A tryptophan on a loop stood out in this site on the target, a cystatin domain-containing protein from Schizophora flies. The site also included strands, part of a helix and the N-terminal segment.

Target sequence: MATLQMTGGITPVSDLKKVEDDLKVSLSKLAAGDDGPHYTLGKIYSATVQIVQGTKTKIVADLIDRNGKTKKCGVTIWSRPWLPNGIQVTFDCDGEPQVVRTHDP

Starting nanobody sequence: EVQLVESGGGLVQPGGSLTLSCAASGFLFSLWLMAWYRQAPGKKRELVAGIDIYDVTAYMDSVKGRFTISRDNAKNSVYLQMNSLRAEDTAVYYCARLYGMSPDDLSVVDSWGQGTLVTVSS

The predicted pose of the binder on its target:
């Protein structure tokens, strides 16, 4: 049985299906905007979740750009669904500057 | 309109089992932290169990090993399976959606259900 976890604990996500679904929603919403980024999802390697105000999900995944090139990226989704533009997505892709975007839940 | 509707409470003998259900509507259920709290007469409302958006669970020490929280995003529902019930588990049980998870800070609760009474008595 899991023990009660305090705010701030980081837990591996064992069932990546929901992570995949949530990340696809965020990527699709951001790709629909003019300033992107414009990625589709490749393979997810791992994810962790941290309970804070809302949740922070840190995902290691392949992202595929408009040219079909695959990049290995860390993606952080900070979900505060009570806020307008309450889903914040941070992209940390190898060799590139960090990109931060938001969208509505 | 946010709605959290609990069901499944009742009278049960010590050692018995009950399953509580919470039907949610009016919000993006799969994006929210959910929890069960309880309040016995004359006591503070306390966290019993919580579940995050990826089914990671947390329990109060007094219920771990006996209670199981789960969620079903397709049915917009949260459940609490209560086994090996004791008189001390007698309380009104509340479903809640949360901003964060804390055993002793109720300000993390956004919305409460109306509650369902569980009575454990011989």
């Amino acid at each position: 049985m899991a023990t009660l976890q305090m705010t701030g604990g980081i837990t591996p996500v064992s069932d990546l299906k929901k992570v995949e679904d949530d990340l696809k929603v965020s990527l699709s919403k951001l790709a629909a905007g003019d300033d992107g980024p414009h990625y589709t999802l490749g393979k997810i390697y791992s994810a962790t979740v941290q309970i804070v105000q809302g949740t922070k999900t840190k995902i290691v995944a392949d992202l595929i750009d408009r040219n079909g090139k695959t990049k290995k990226c860390g993606v952080t989704i900070w979900s505060r669904p009570w806020l307008p533009n309450g889903i914040q997505v941070t992209f940390d892709c190898d060799g590139e500057p960090q990109v931060v975007r938001t969208h509505d839940p | 309109e946010v709605q959290l509707v609990e069901s499944g409470g009742g009278l049960v003998q010590p050692g018995g089992s009950l399953t509580l259900s919470c039907a949610a509507s009016g919000f993006l259920f799969s994006l929210w932290l959910m929890a069960w709290y309880r309040q016995a007469p004359g006591k503070k409302r306390e966290l019993v169990a919580g579940i995050d958006i990826y089914d990671v669970t947390a329990y109060m020490d007094s219920v771990k090993g006996r209670f199981t929280i789960s969620r079903d995003n397709a049915k917009n529902s949260v459940y609490l399976q209560m086994n090996s019930l004791r008189a001390e588990d007698t309380a009104v049980y509340y479903c809640a959606r949360l901003y964060g998870m804390s055993p002793d800070d109720l300000s993390v609760v956004d919305s409460w259900g109306q509650g369902t009474l569980v009575t454990v008595s011989s």

All structures and binding changes here were computed by a model that judged each variant's interface, and none was measured. Numbering runs sequentially along each chain, and all edited positions belong to the binder.

## Variant 1: position 54

The edit was Y to W at position 54, in CDR2. The tyrosine lay against target V13, K18, V19, V49 and T57, and hydrogen-bonded to T57. Per the model, the edit probably lowered affinity. No reliable pose emerged, but the larger indole may have fitted poorly between helix and strands.

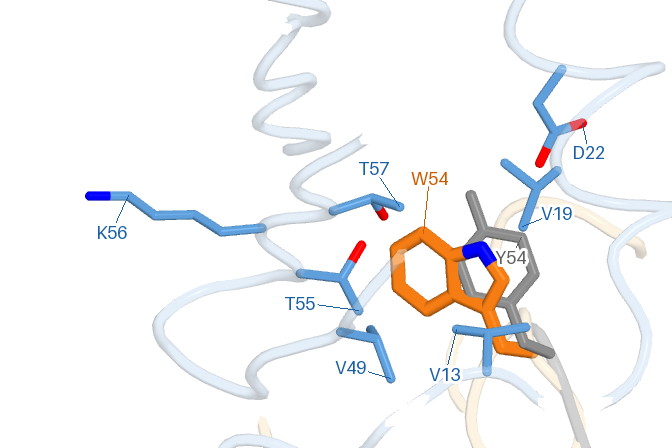
Y (gray) to W (orange) at position 54, overlaid on the earlier pose, with target residues including V13, V19 and T57 in blue. Dashes in these pictures mark polar contacts in a single prediction; the text counts only contacts that most of the models share.

## Variant 2: positions 30, 52 and 54

This variant combined S to I at position 30 in CDR1 with D to E at 52 and Y to M at 54 in CDR2. S30's backbone hydrogen-bonded to target K18, D52 touched target I51, and Y54 bridged helix and strands. Predicted binding went down. The binder could not be placed with confidence, and no single edit could be blamed.

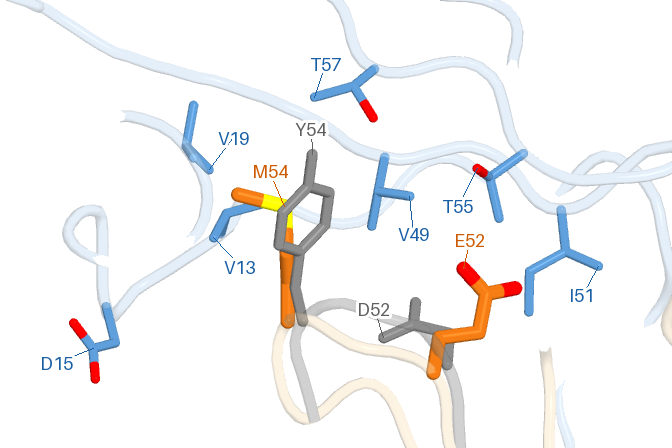
Y to M at 54 and D to E at 52, overlaid on the earlier pose near target V19, V49 and I51.

## Variant 3: positions 56, 58 and 99

The edits were V to S at position 56, A to M at 58 and, in CDR3, Y to I at 99. V56 touched target T11 and A58 target L4, while Y99 met target W82 and shared a backbone hydrogen bond with target G54. The set was predicted to underperform the running best. Its pose was uncertain, leaving the cause open.

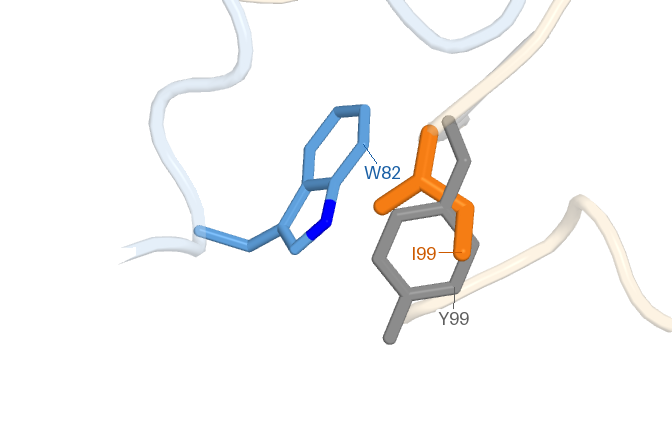
Y to I at 99, overlaid on the earlier pose beside target W82.

## Variant 4: position 102

S to D at position 102 changed a CDR3 residue with no consistent target contact. The model suggested a boost in affinity, and this variant became the running best. The aspartate had no steady partner either, so contacts did not explain the gain.

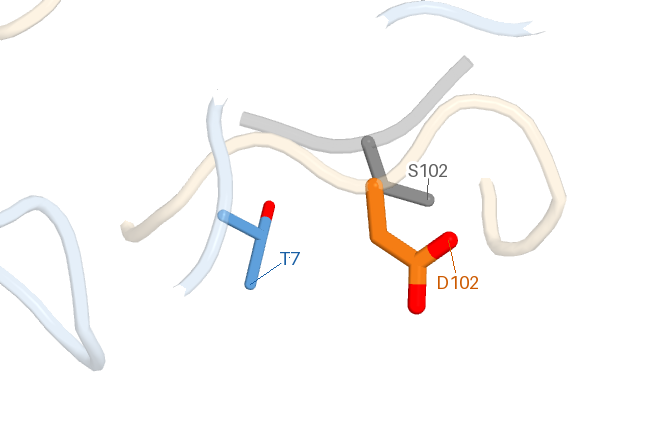
S to D at 102, with target T7.

## Variant 5: position 99

Y to F at position 99 removed the hydroxyl from the ring resting on target W82. Computed binding fell, and no dependable pose was found. The hydroxyl may have mattered, though the contacts did not show why: the bond to target G54 used only backbone atoms.

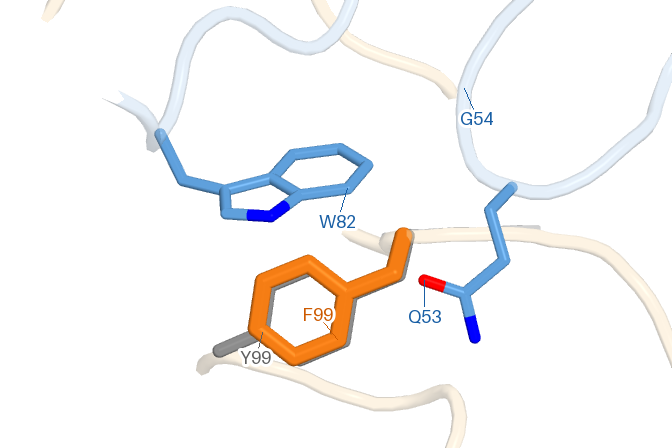
Y to F at 99, with target Q53, G54 and W82.

## Variant 6: position 52

D to A at position 52 shortened the side chain lying against target I51. This variant was predicted to outperform the running best by a wide margin and replaced it.

A52 still touched I51. Binder L33, I53 and Y54 gained contacts with target G54, V49 and D22, respectively, while the hydrogen bonds from S30 to target K18 and from Y54 to target T57 disappeared. Burying a carboxylate against a hydrocarbon side chain costs it favorable contact with water, so a small nonpolar residue probably let the surfaces settle together.

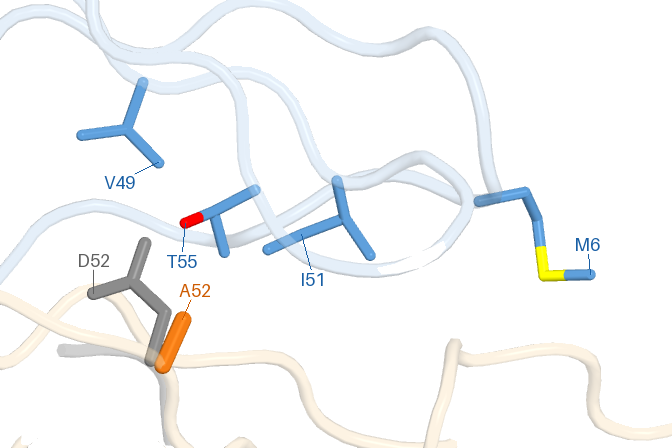
D to A at 52, with target M6, V49, I51 and T55.

## Variant 7: position 54

The edit was Y to N at position 54. The tyrosine now hydrogen-bonded to target D22 while touching target V13, K18, V19, V49 and T57. Per the model, affinity probably dropped sharply. No trustworthy pose resulted, but a short polar amide seemed unlikely to cover the same nonpolar surface.

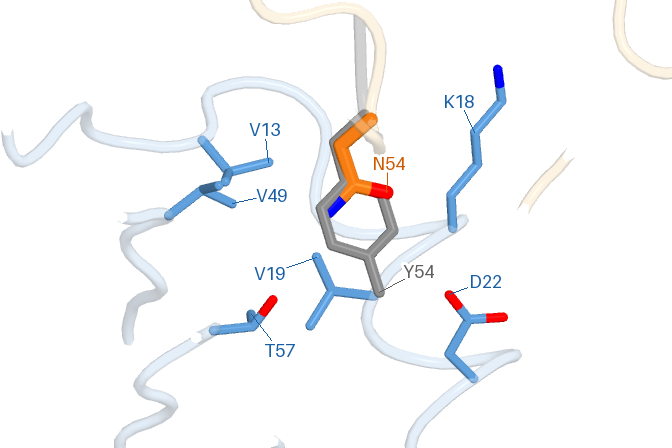
Y to N at 54, overlaid on the earlier pose among target V13, K18, V19 and D22.

## Variant 8: positions 33, 55 and 101

This variant joined L to I at position 33, D to G at 55 and M to L at 101, one edit in each CDR. L33 touched target I51, G54 and T55, D55 formed a salt bridge with target K18, and M101 touched target L4 and I51. Predicted binding went down steeply. I33 lost I51, the salt bridge vanished, and L101 lost L4, but the costs could not be separated.

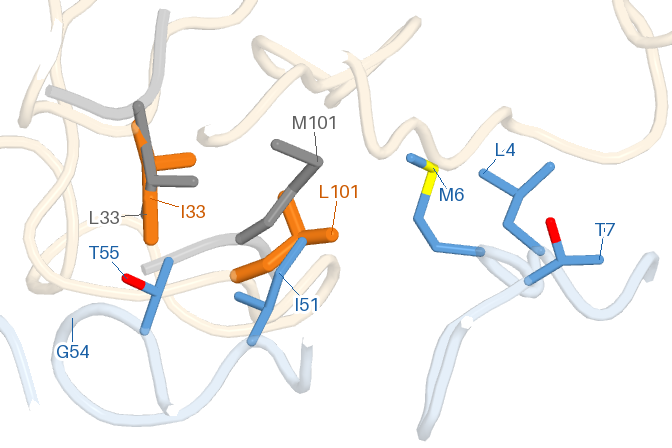
L to I at 33 and M to L at 101, with target L4, I51, G54 and T55.

## Variant 9: position 28

L to Y at position 28 altered a CDR1 residue resting on target P105. In the prediction it underperformed the running best. Tyrosine still reached P105, so the contacts offered no clear reason.

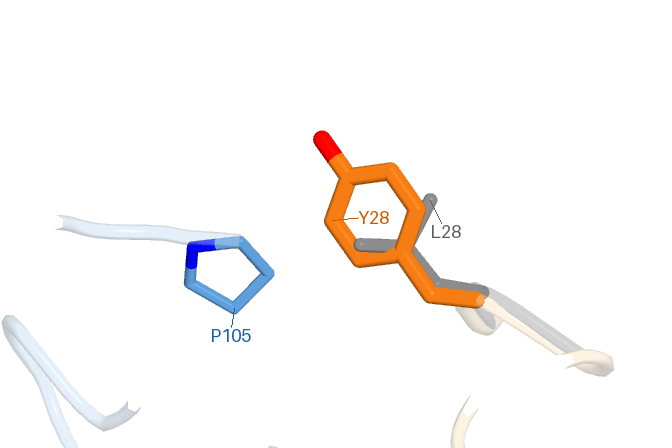
L to Y at 28, beside target P105.

## Variant 10: position 101

M to F at position 101 replaced the side chain spanning target L4 and I51. The model pointed to much lower affinity. F101 kept only I51, and binder V56 lost target V49. A rigid ring probably could not reach the N-terminal segment as flexible methionine had.

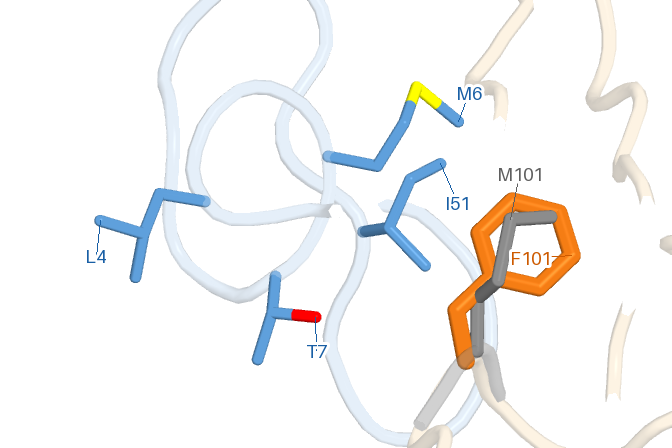
M to F at 101, with target L4, M6 and I51.

## Variant 11: position 56

V to N at position 56 put an amide where valine touched target T11 and V49. Computed binding fell a long way. N56 kept both contacts and added a hydrogen bond to the backbone of target P12, but binder L33 lost target G54 and binder I53 lost target V49. The new bond apparently did not repay the looser packing and the burial of a polar group.

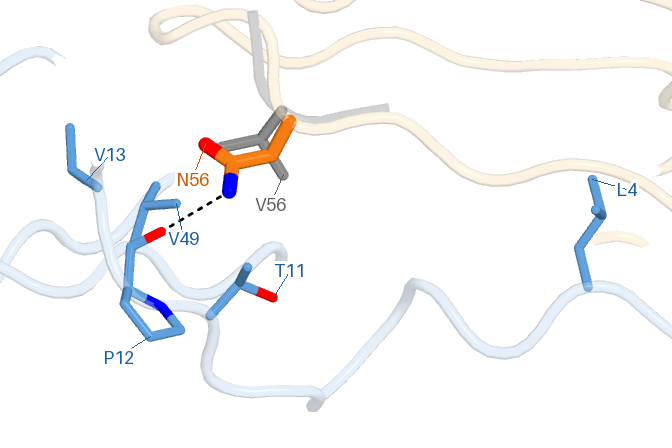
V to N at 56, with target T11, P12 and V49.

## Variant 12: position 58

A to G at position 58 removed the methyl group of a residue touching target L4. The variant was predicted to roughly match the running best and was not carried forward. G58 only grazed target L4 and M6, and binder P103 lost M6. Binder framework residue L47 picked up L4, perhaps compensating.

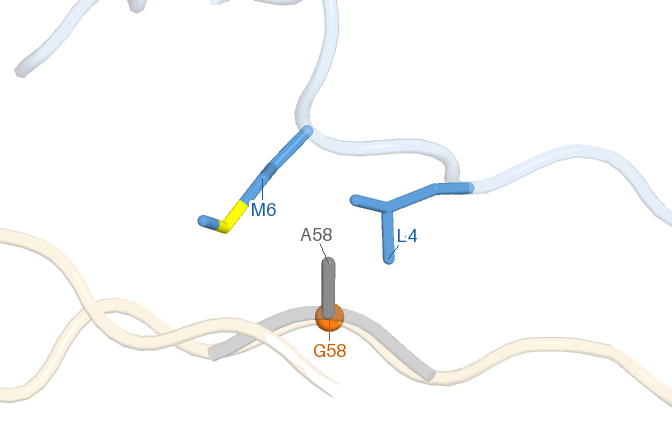
A to G at 58, with target L4 and M6.

## Variant 13: positions 33, 55 and 100

The edits were L to I at position 33, D to S at 55 and G to T at 100. L33 touched target I51, G54 and T55, D55 paired with target K18, and G100 in CDR3 just brushed target V52. Per the model, the set probably raised affinity, and it became the running best.

T100 hydrogen-bonded to the backbone of target V52 and leaned on target Q53. The I51 contact and the salt bridge were lost, as in variant 8, suggesting that neither was essential. T100's hold on the loop was a plausible source of the gain, although no variant isolated it.

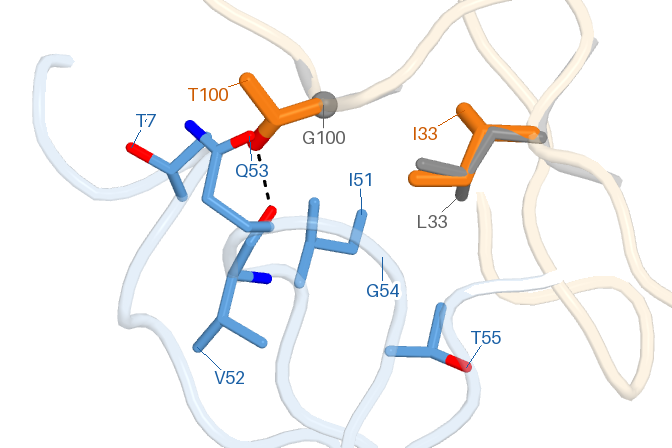
L to I at 33 and G to T at 100, with target V52, Q53, G54 and T55.

## Variant 14: positions 56, 59 and 99

This variant combined V to A at position 56, Y to G at 59 and Y to L at 99. V56 touched target T11 and V49, Y59 skimmed target M6, and Y99 engaged target G54 and W82. Predicted binding dropped heavily. The binder adopted a different pose, with A56 and G59 lacking steady contacts and L99 meeting target Y45, S46 and K72. Together, the smaller side chains may have removed too much support for the original arrangement.

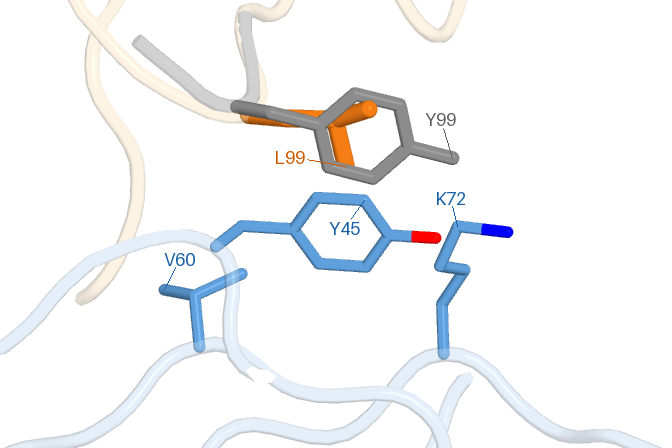
Y to L at 99, with the old binder overlaid on the new pose near target Y45, V60 and K72.

## Variant 15: position 100

T to R at position 100 replaced the residue holding target V52 and Q53. It was predicted to fall short of the running best. R100 still touched Q53 but lost the bond to V52's backbone. Elsewhere, binder M60 and D61 gained contacts with target T3, while binder L47 lost target M6. Threonine's short reach probably placed a hydrogen-bonding group better.

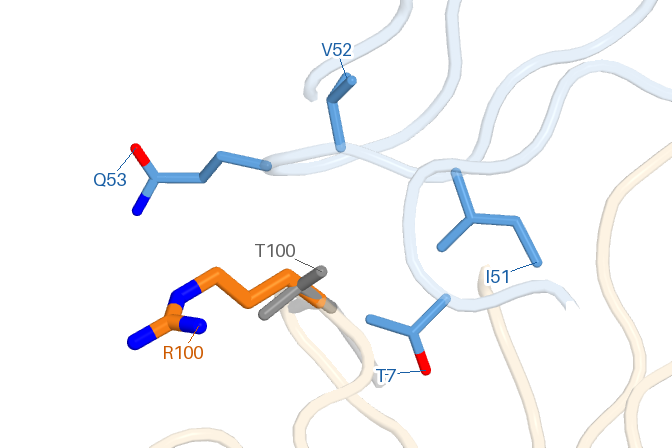
T to R at 100, with target V52 and Q53.

## Variant 16: positions 28, 53 and 54

The edits were L to W at position 28, I to L at 53 and Y to W at 54. L28 touched target P105, I53 touched target V49 and T55, and Y54 lay between helix and strands, bonded to target D22. The model indicated a large loss of affinity. Both tryptophans kept their predecessors' neighbors, but W54 hydrogen-bonded to target T57 instead of D22, and L53 lost V49. Variant 1 made W54 a suspect, though its share remained unknown.

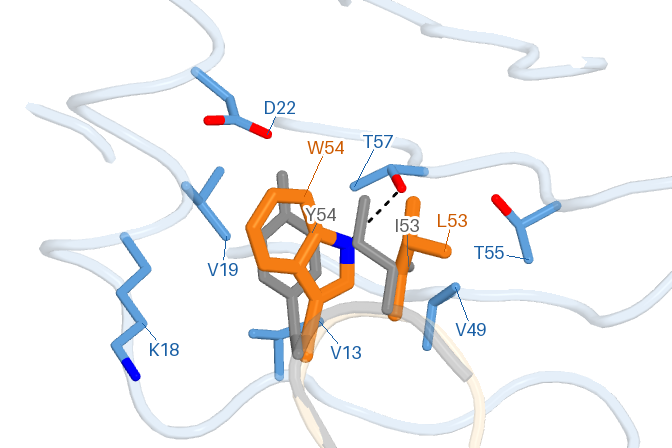
Y to W at 54 and I to L at 53, with target D22, V49, T55 and T57.

## What the predictions favored

The best design was variant 13, predicted to bind far better than the start. It carried L to I at position 33, D to A at 52, D to S at 55, G to T at 100 and S to D at 102.

Final sequence: EVQLVESGGGLVQPGGSLTLSCAASGFLFSLWIMAWYRQAPGKKRELVAGIAIYSVTAYMDSVKGRFTISRDNAKNSVYLQMNSLRAEDTAVYYCARLYTMDPDDLSVVDSWGQGTLVTVSS

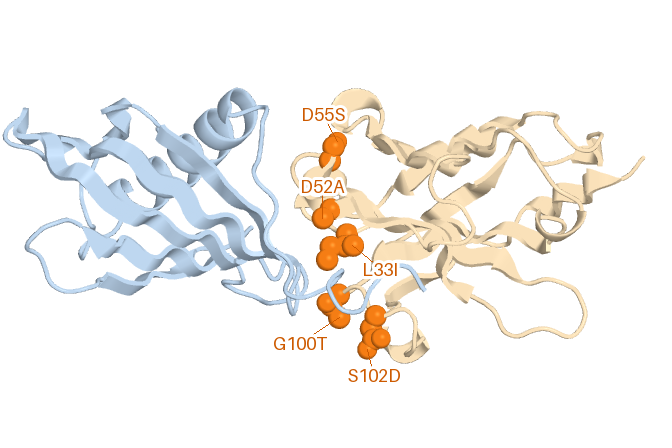
The final complex, with the target pale blue, the binder pale orange and side chains differing from the start as orange spheres.

In CDR2, the predictions favored tyrosine at 54, packed between helix and strands and bonded to target D22. Around it they favored nonpolar residues: a small alanine at 52 against target I51, with I53 and V56 over target V49.

In CDR3, they favored tyrosine at 99 against target G54 and W82, threonine at 100 for the backbone of target V52, and flexible methionine at 101 between target M6 and I51. Aspartate at 102 helped for no visible reason. In CDR1, L28, L31 and W32 covered the patch formed by target P81, W82 and P105, while I33 met target G54 and T55.

The predictions argued against an acid at 52, an amide at 56, aromatic rings at 28 or 101, arginine at 100, and replacing Y54 or Y99. Overall, they favored well-fitted side chains over extra bulk or additional polar contacts.